Side-chain swaps in a minibinder against an Acinetobacter barstar family protein

The target is a barstar family protein from Acinetobacter. Its site combines an acidic helix, neighbouring aromatic side chains, and a short strand and loops that offer backbone hydrogen bonds.

Target sequence: MNESNKLPEQILTIDGARINDIAGFYAEINRVFMSQEDWQLGISLDALDDMLYGGYGAAQGNAPVRLRWLNAEHSRSRLDIAATHAHYLEKLSRPDTFSYQHWLGKFHALEVGQGPTYFEQICQVIAGHPRFTLELA

Starting minibinder, 66 residues long: QPTPEEEEERRRIRRLIRAYLDEHANPPPEVAEALEGAVGDASEEELEAILEEIRRDFGFRPPEDR

In silico complex, binder last:
Amino acid sequence: MNESNKLPEQILTIDGARINDIAGFYAEINRVFMSQEDWQLGISLDALDDMLYGGYGAAQGNAPVRLRWLNAEHSRSRLDIAATHAHYLEKLSRPDTFSYQHWLGKFHALEVGQGPTYFEQICQVIAGHPRFTLELA
Amino acid sequence: QPTPEEEEERRRIRRLIRAYLDEHANPPPEVAEALEGAVGDASEEELEAILEEIRRDFGFRPPEDR
Repeated sequence: MNESNKLPEQILTIDGARINDIAGFYAEINRVFMSQEDWQLGISLDALDDMLYGGYGAAQGNAPVRLRWLNAEHSRSRLDIAATHAHYLEKLSRPDTFSYQHWLGKFHALEVGQGPTYFEQICQVIAGHPRFTLELA
Repeated sequence: QPTPEEEEERRRIRRLIRAYLDEHANPPPEVAEALEGAVGDASEEELEAILEEIRRDFGFRPPEDR
């Protein structure tokens, strides 16, 4: 039993209607979670994963969190296979900055139908944190 | 002696640094050194400074910090 089971649930809401691409997702995350911080998360699932541990931001601490994702079907349609494919191609286009081998692996998995969409990857990251309950609305 | 909470934080920091290094080519030398320090004997202050930079460098830095 972890201590989060003894704390009242916190509700945080992101609006999927504001999420039209991957950058828009992180803009919404930063608006909701990071407004009291003097810095912002970059565009990275690892940055999202790090924030969800509760070391900073609006979800700081150990309380269970219900994350309401309003208009999630709009977000799903915008963070689809095509958006994910474009994201990987952008990484591959900058091999001086991004590891070509790492991103080529992700590109190949998506190409053969075995990689998740970016929307699905976000949901998987959140699901890795038991204190969070994701509510798709 | 580090508390369990401090040990968990160090593991989280190491994980984030390693993810950054896996995803990037030609990372700043101080980021690579931070991973070696997280495995070795870097101070908590050194790790926190690098962690803040890595969190901001995952695709964005605020203009006022440049």

Every structure and every effect on binding described here is computed, not measured. Each variant makes one or more swaps in the working design, the best binder so far, which is initially the starting sequence.

Does the Glu23→Pro/Asp65→Glu variant retain, exceed or fall short of the working design's predicted binding? It falls far short. Glu23, in helix 1, makes backbone hydrogen bonds with target Ser99 and Trp103, while loop residue Asp65 has no lasting contact. The variant cannot be placed reliably. Proline lacks an amide hydrogen and may distort the helix end, though its effect is not isolated.

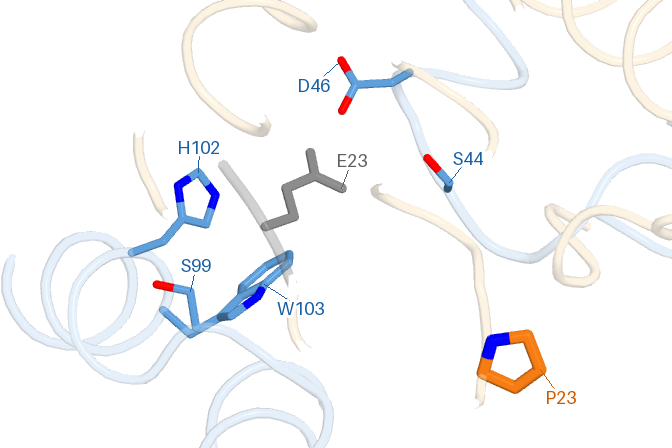
Glu23→Pro on the earlier pose near target Ser99, His102 and Trp103, with the old side chain gray, the new one orange and target residues blue. These views use one predicted model apiece and draw its polar contacts as dashes; the description keeps to bonds found in a majority of the models.

Is Arg15→Ala/Asp22→Lys worth pursuing? No, predicted binding is far worse, with no dependable pose. In helix 1, Arg15 hydrogen-bonds to target Tyr53, and Asp22 only grazes target Ser99 and His102. Alanine cannot make that bond and lysine reverses a charge, so either could be responsible.

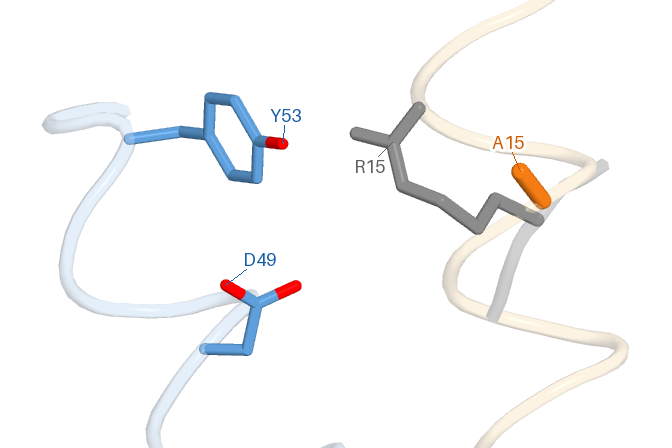
Arg15→Ala on the earlier pose, beside target Asp49 and Tyr53.

Is Pro63→Ala worse at binding than the working design? No, the predictions are comparable. Neither residue at this loop position holds a steady contact with the target, and the swap is not kept.

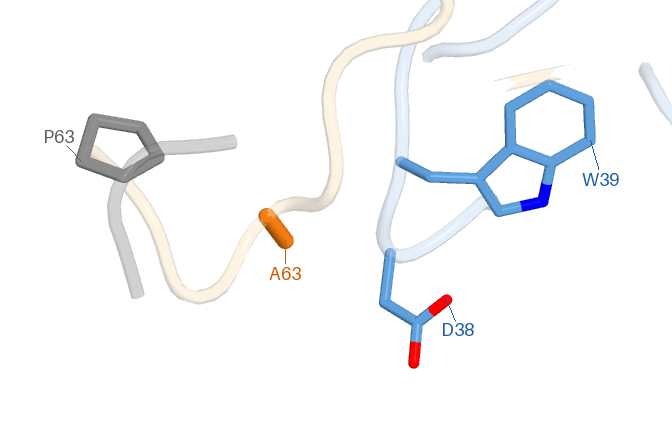
Pro63→Ala near target Asp38 and Trp39, with the old binder overlaid on the new pose.

Is Arg12→Val/Asp22→Tyr/Ala25→Gln predicted to strengthen or weaken binding? To weaken it greatly, leaving the pose uncertain. Arg12, in helix 1, forms a salt bridge with target Asp50 and rests on target Tyr53. Valine has neither the charge nor the reach, but added bulk at binder positions 22 and 25 may also matter.

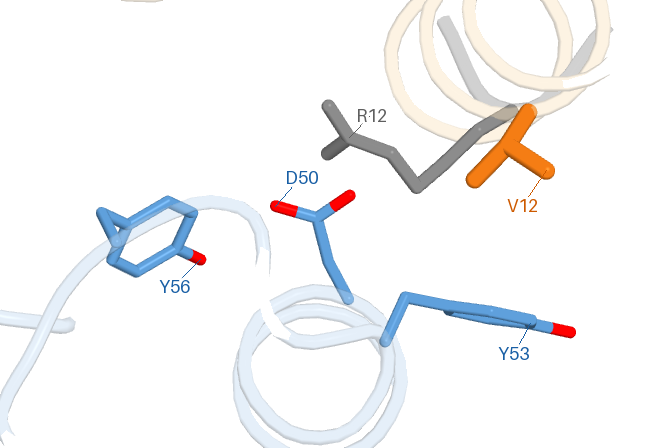
Arg12→Val on the earlier pose, with target Asp50, Tyr53 and Tyr56.

Should we expect Leu16→Arg/Ala25→Leu to leave binding intact or change it? Expect a large change for the worse. Leu16, in helix 1, lies against target Asp46 and Asp50, while loop residue Ala25 bonds to the backbone of target Thr97 and touches target Phe98. Larger residues may crowd these spots, but no trustworthy pose shows this.

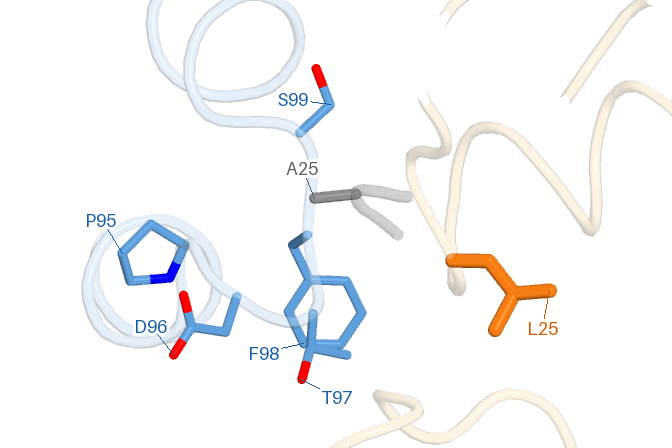
Ala25→Leu on the earlier pose, beside target Asp96, Thr97 and Phe98.

True or false: Glu23→His/Arg55→Ile would favor binding. False; it is predicted to disfavor binding strongly, and no clear pose emerges. Glu23 nestles against target His102 and Trp103. Arg55, in helix 3, pairs with target Asp50 and leans on target Trp39 and Tyr56. Isoleucine cannot form that salt bridge, although either swap could be at fault.

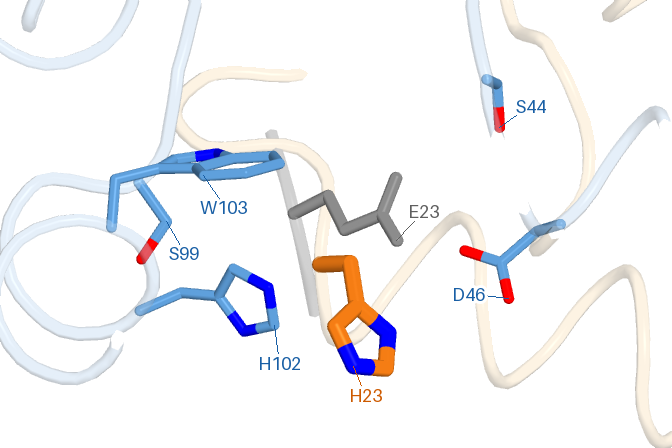
Glu23→His on the earlier pose, near target Asp46, His102 and Trp103.

Does Ala19→Ser/Phe58→Trp/Pro63→Ala retain, exceed or fall short of the working design's predicted binding? It exceeds it. In helix 1, Ser19 hydrogen-bonds to target Asp46, which alanine merely touches. In helix 3, Phe58 meets only target Ser44, whereas tryptophan hydrogen-bonds to it, covers target Asp46, Ala47 and Asp50, and pairs backbones with target Gly42. Ala63 now touches target Asp38, while Ala25 leaves target Phe98. Since Pro63→Ala alone is neutral, the other swaps probably matter more. All three enter the working design.

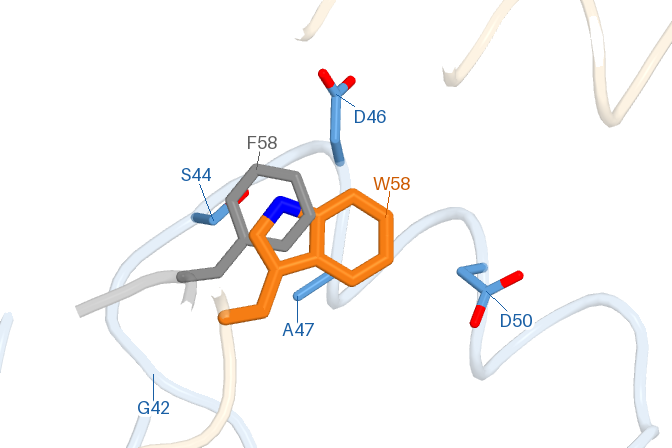
Phe58→Trp among target Gly42, Ser44, Asp46, Ala47 and Asp50.

Is Arg55→Lys worth pursuing? No, it is predicted to bind worse. Lysine keeps the salt bridge to target Asp50 but loses contact with target Tyr56. Charge alone seems insufficient here, perhaps because arginine's flat guanidinium group lies better against an aromatic ring.

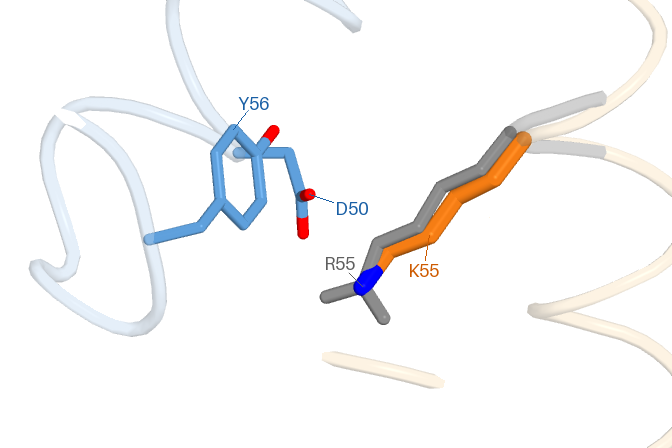
Arg55→Lys with target Asp50 and Tyr56.

Is Leu16→His/Ala25→His worse at binding than the working design? Yes, it is computed to be worse. His16 stays on target Asp50 and trades packing on target Asp46 for a hydrogen bond to target Asp49. His25 keeps its backbone bond and touches target Asp96, but binder Asn26 loses its bond to that residue. Binder Arg61 gains contacts with target Asp38 and Trp39, so the contacts alone do not explain the decline.

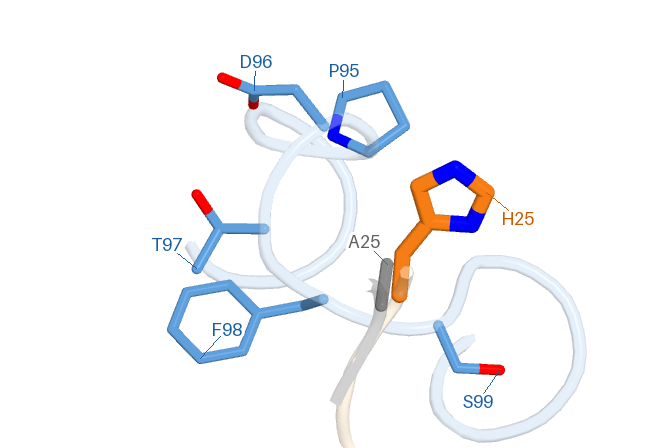
Ala25→His beside target Asp96, Thr97 and Phe98.

Is Ala38→Gly/Pro62→Arg predicted to strengthen or weaken binding? To strengthen it, and both loop swaps are kept. Pro62 only brushes target Asp38. Arg62 pairs backbones with it, bonds to the backbone of target Met34 and rests on target Gln40, while binder Arg61 gains a salt bridge to target Asp38. Replacing proline frees an amide hydrogen, which plausibly helps. Binder position 38 has no steady contact before or after, but could contribute indirectly.

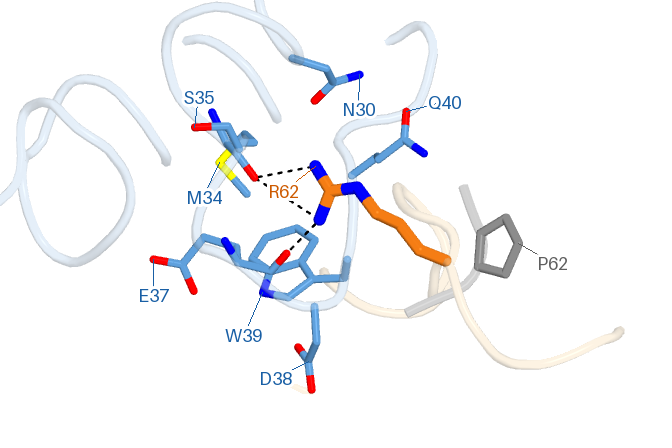
Pro62→Arg near target Met34, Asp38 and Gln40, with the old binder overlaid on the new pose.

Should we expect Trp58→Leu to leave binding intact or change it? Expect a change for the better, so leucine is carried forward. It keeps the backbone bond to target Gly42 and the packing on target Asp46 and Ala47, but gives up target Ser44 and Asp50. Binder Phe60 settles onto target Leu41 and Gly42, and binder Arg62 onto target Asp38. The smaller residue may let this stretch seat more closely, outweighing the contacts that binder Glu9 and Leu16 lose with target Tyr53 and Asp46, respectively.

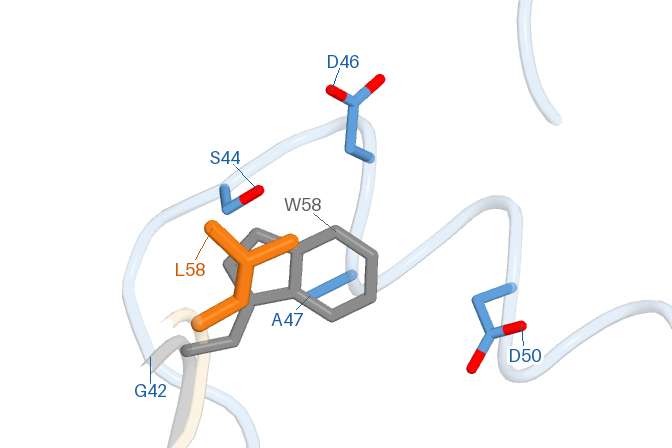
Trp58→Leu with target Gly42, Asp46 and Ala47.

True or false: Arg12→Asn would favor binding. False; it is predicted to disfavor it. Asparagine still touches target Tyr53 and even hydrogen-bonds to it, but the salt bridge to target Asp50 disappears. A short, neutral side chain apparently cannot make up for that charge pair.

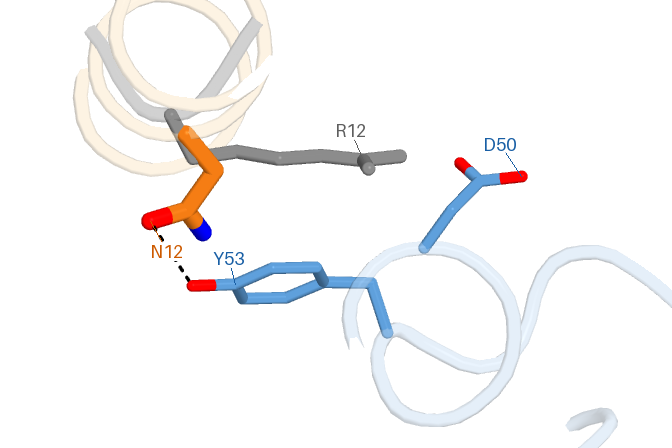
Arg12→Asn with target Asp50 and Tyr53.

Does Ser19→His retain, exceed or fall short of the working design's predicted binding? It falls far short. Histidine keeps a hydrogen bond to target Asp46 and adds packing there, so lost contacts are no explanation. Its ring may be too bulky for a spot that accepts alanine and serine.

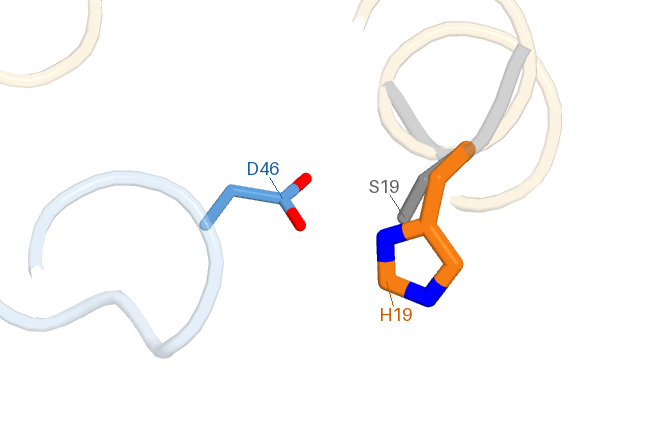
Ser19→His beside target Asp46.

Is Leu58→Lys/Phe60→Val worth pursuing? No, modelled binding is far worse, and the pose shifts. Lys58 keeps none of leucine's contacts. Phe60, in the binder's strand, pairs backbones with target Gln40, whereas Val60 ends up on target Phe98. Binder Arg61 and Arg62 also lose their bonds to target Asp38, suggesting that the original hydrophobic pair anchors this segment.

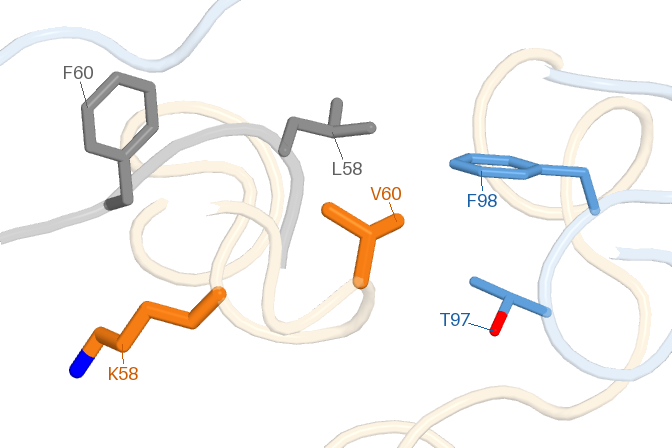
Leu58→Lys/Phe60→Val with target Thr97 and Phe98, the old binder overlaid on the new pose.

Is Arg55→Tyr/Arg62→Lys worse at binding than the working design? Yes, far worse in the prediction. Tyr55 bonds to the backbone of target Asp46 and packs nearby, but lacks arginine's salt bridge and its contacts with target Trp39 and Tyr56. Lys62 keeps none of Arg62's contacts, and binder Leu58 loses its bond to target Gly42. The two swaps' effects cannot be separated.

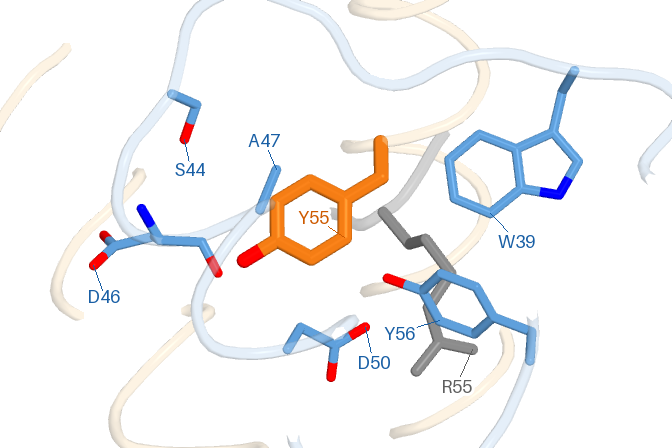
Arg55→Tyr among target Trp39, Asp46, Asp50 and Tyr56.

Is Leu16→Asn/Glu23→Lys/Leu58→Phe predicted to strengthen or weaken binding? To weaken it greatly. Glu23 sits near the like charge of target Asp46, and lysine turns this into a salt bridge while keeping the backbone bonds. However, Asn16 scarcely reaches target Asp50, Phe58 lacks leucine's contact with target Ala47, and binder Arg12 loses its salt bridge. These losses may mask any benefit from lysine.

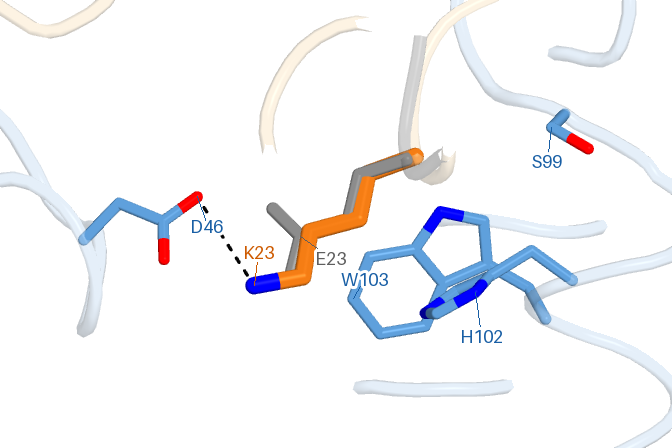
Glu23→Lys with target Asp46, Ser99, His102 and Trp103.

Should we expect Arg12→Phe/Glu23→Asp to leave binding intact or change it? Expect it to become much worse. Phe12 lies against target Asp49, Asp50 and Tyr53 but cannot form a salt bridge. Asp23 hydrogen-bonds to target His102, yet remains near the negative target Asp46. Although binder Arg15 gains a salt bridge to target Asp49, losing Arg12's charge probably contributes, as with asparagine.

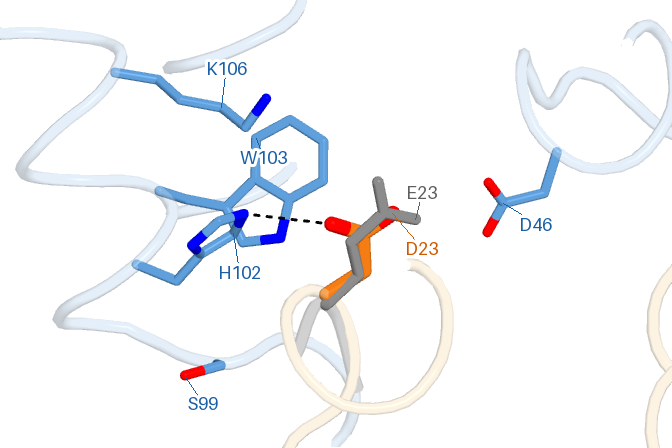
Glu23→Asp with target Asp46, Ser99, His102 and Trp103.

True or false: Ser19→Arg/Leu51→Phe would favor binding. False; predicted binding drops sharply. Arg19 replaces serine's hydrogen bond with salt bridges to target Asp46 and Asp49. In helix 3, Phe51 presses on target Asp50, which Leu51 hardly reaches, while binder Leu16 loses its contact there. Crowding would fit the His19 result, though neither swap is tested alone.

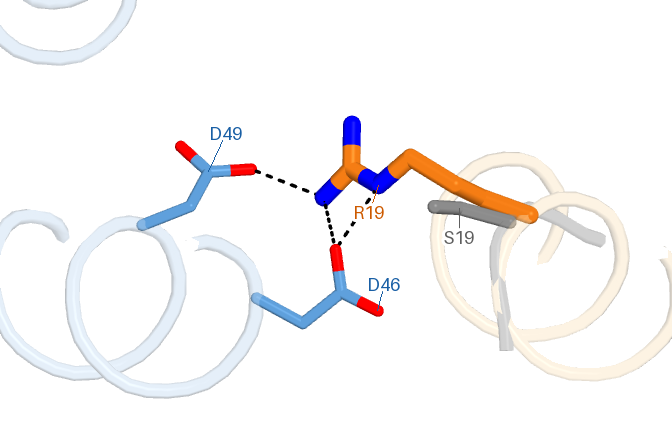
Ser19→Arg with target Asp46 and Asp49.

The best design overall carries Ala19→Ser/Ala38→Gly/Phe58→Leu/Pro62→Arg/Pro63→Ala and is predicted to bind far better than the start.

Its sequence: QPTPEEEEERRRIRRLIRSYLDEHANPPPEVAEALEGGVGDASEEELEAILEEIRRDLGFRRAEDR

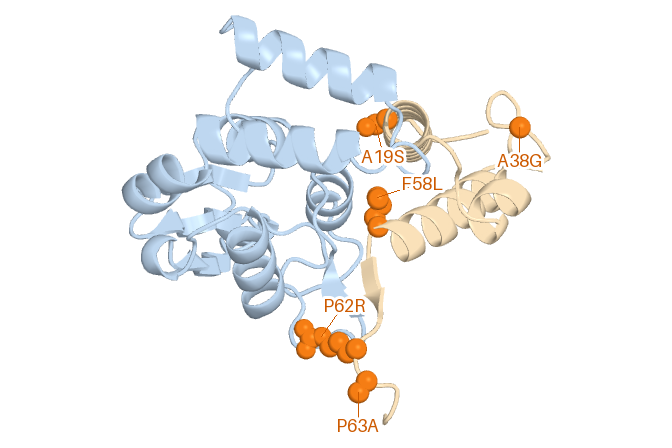
The final complex, with the target pale blue, the binder pale orange and side chains that differ from the start as orange spheres.

Against this target, the predictions favor arginines at binder positions 12 and 55, each pairing with target Asp50 while lying against aromatic residues. Near target Asp46, they favor a small hydrogen-bonding residue such as serine at binder position 19, and leucine over tryptophan at 58. Binder Arg15 and Leu16 complete this central patch, though neither is tested alone.

On the flanks, the predictions favor keeping the backbone hydrogen bonds. Binder Glu23, Ala25 and Asn26 hold the target loop from Asp96 to Ser99, while an aromatic Phe60 followed by Arg61 and Arg62 grips the target from Asp38 to Gly42. They argue against bulk at binder position 19, a neutral residue at 12 and lysine at 55. Less certainly, because those swaps come in combinations, they also disfavor proline at 23, larger residues at 25 and polar ones at 16 or 58. A new salt bridge or extra packing does not by itself ensure better predicted binding.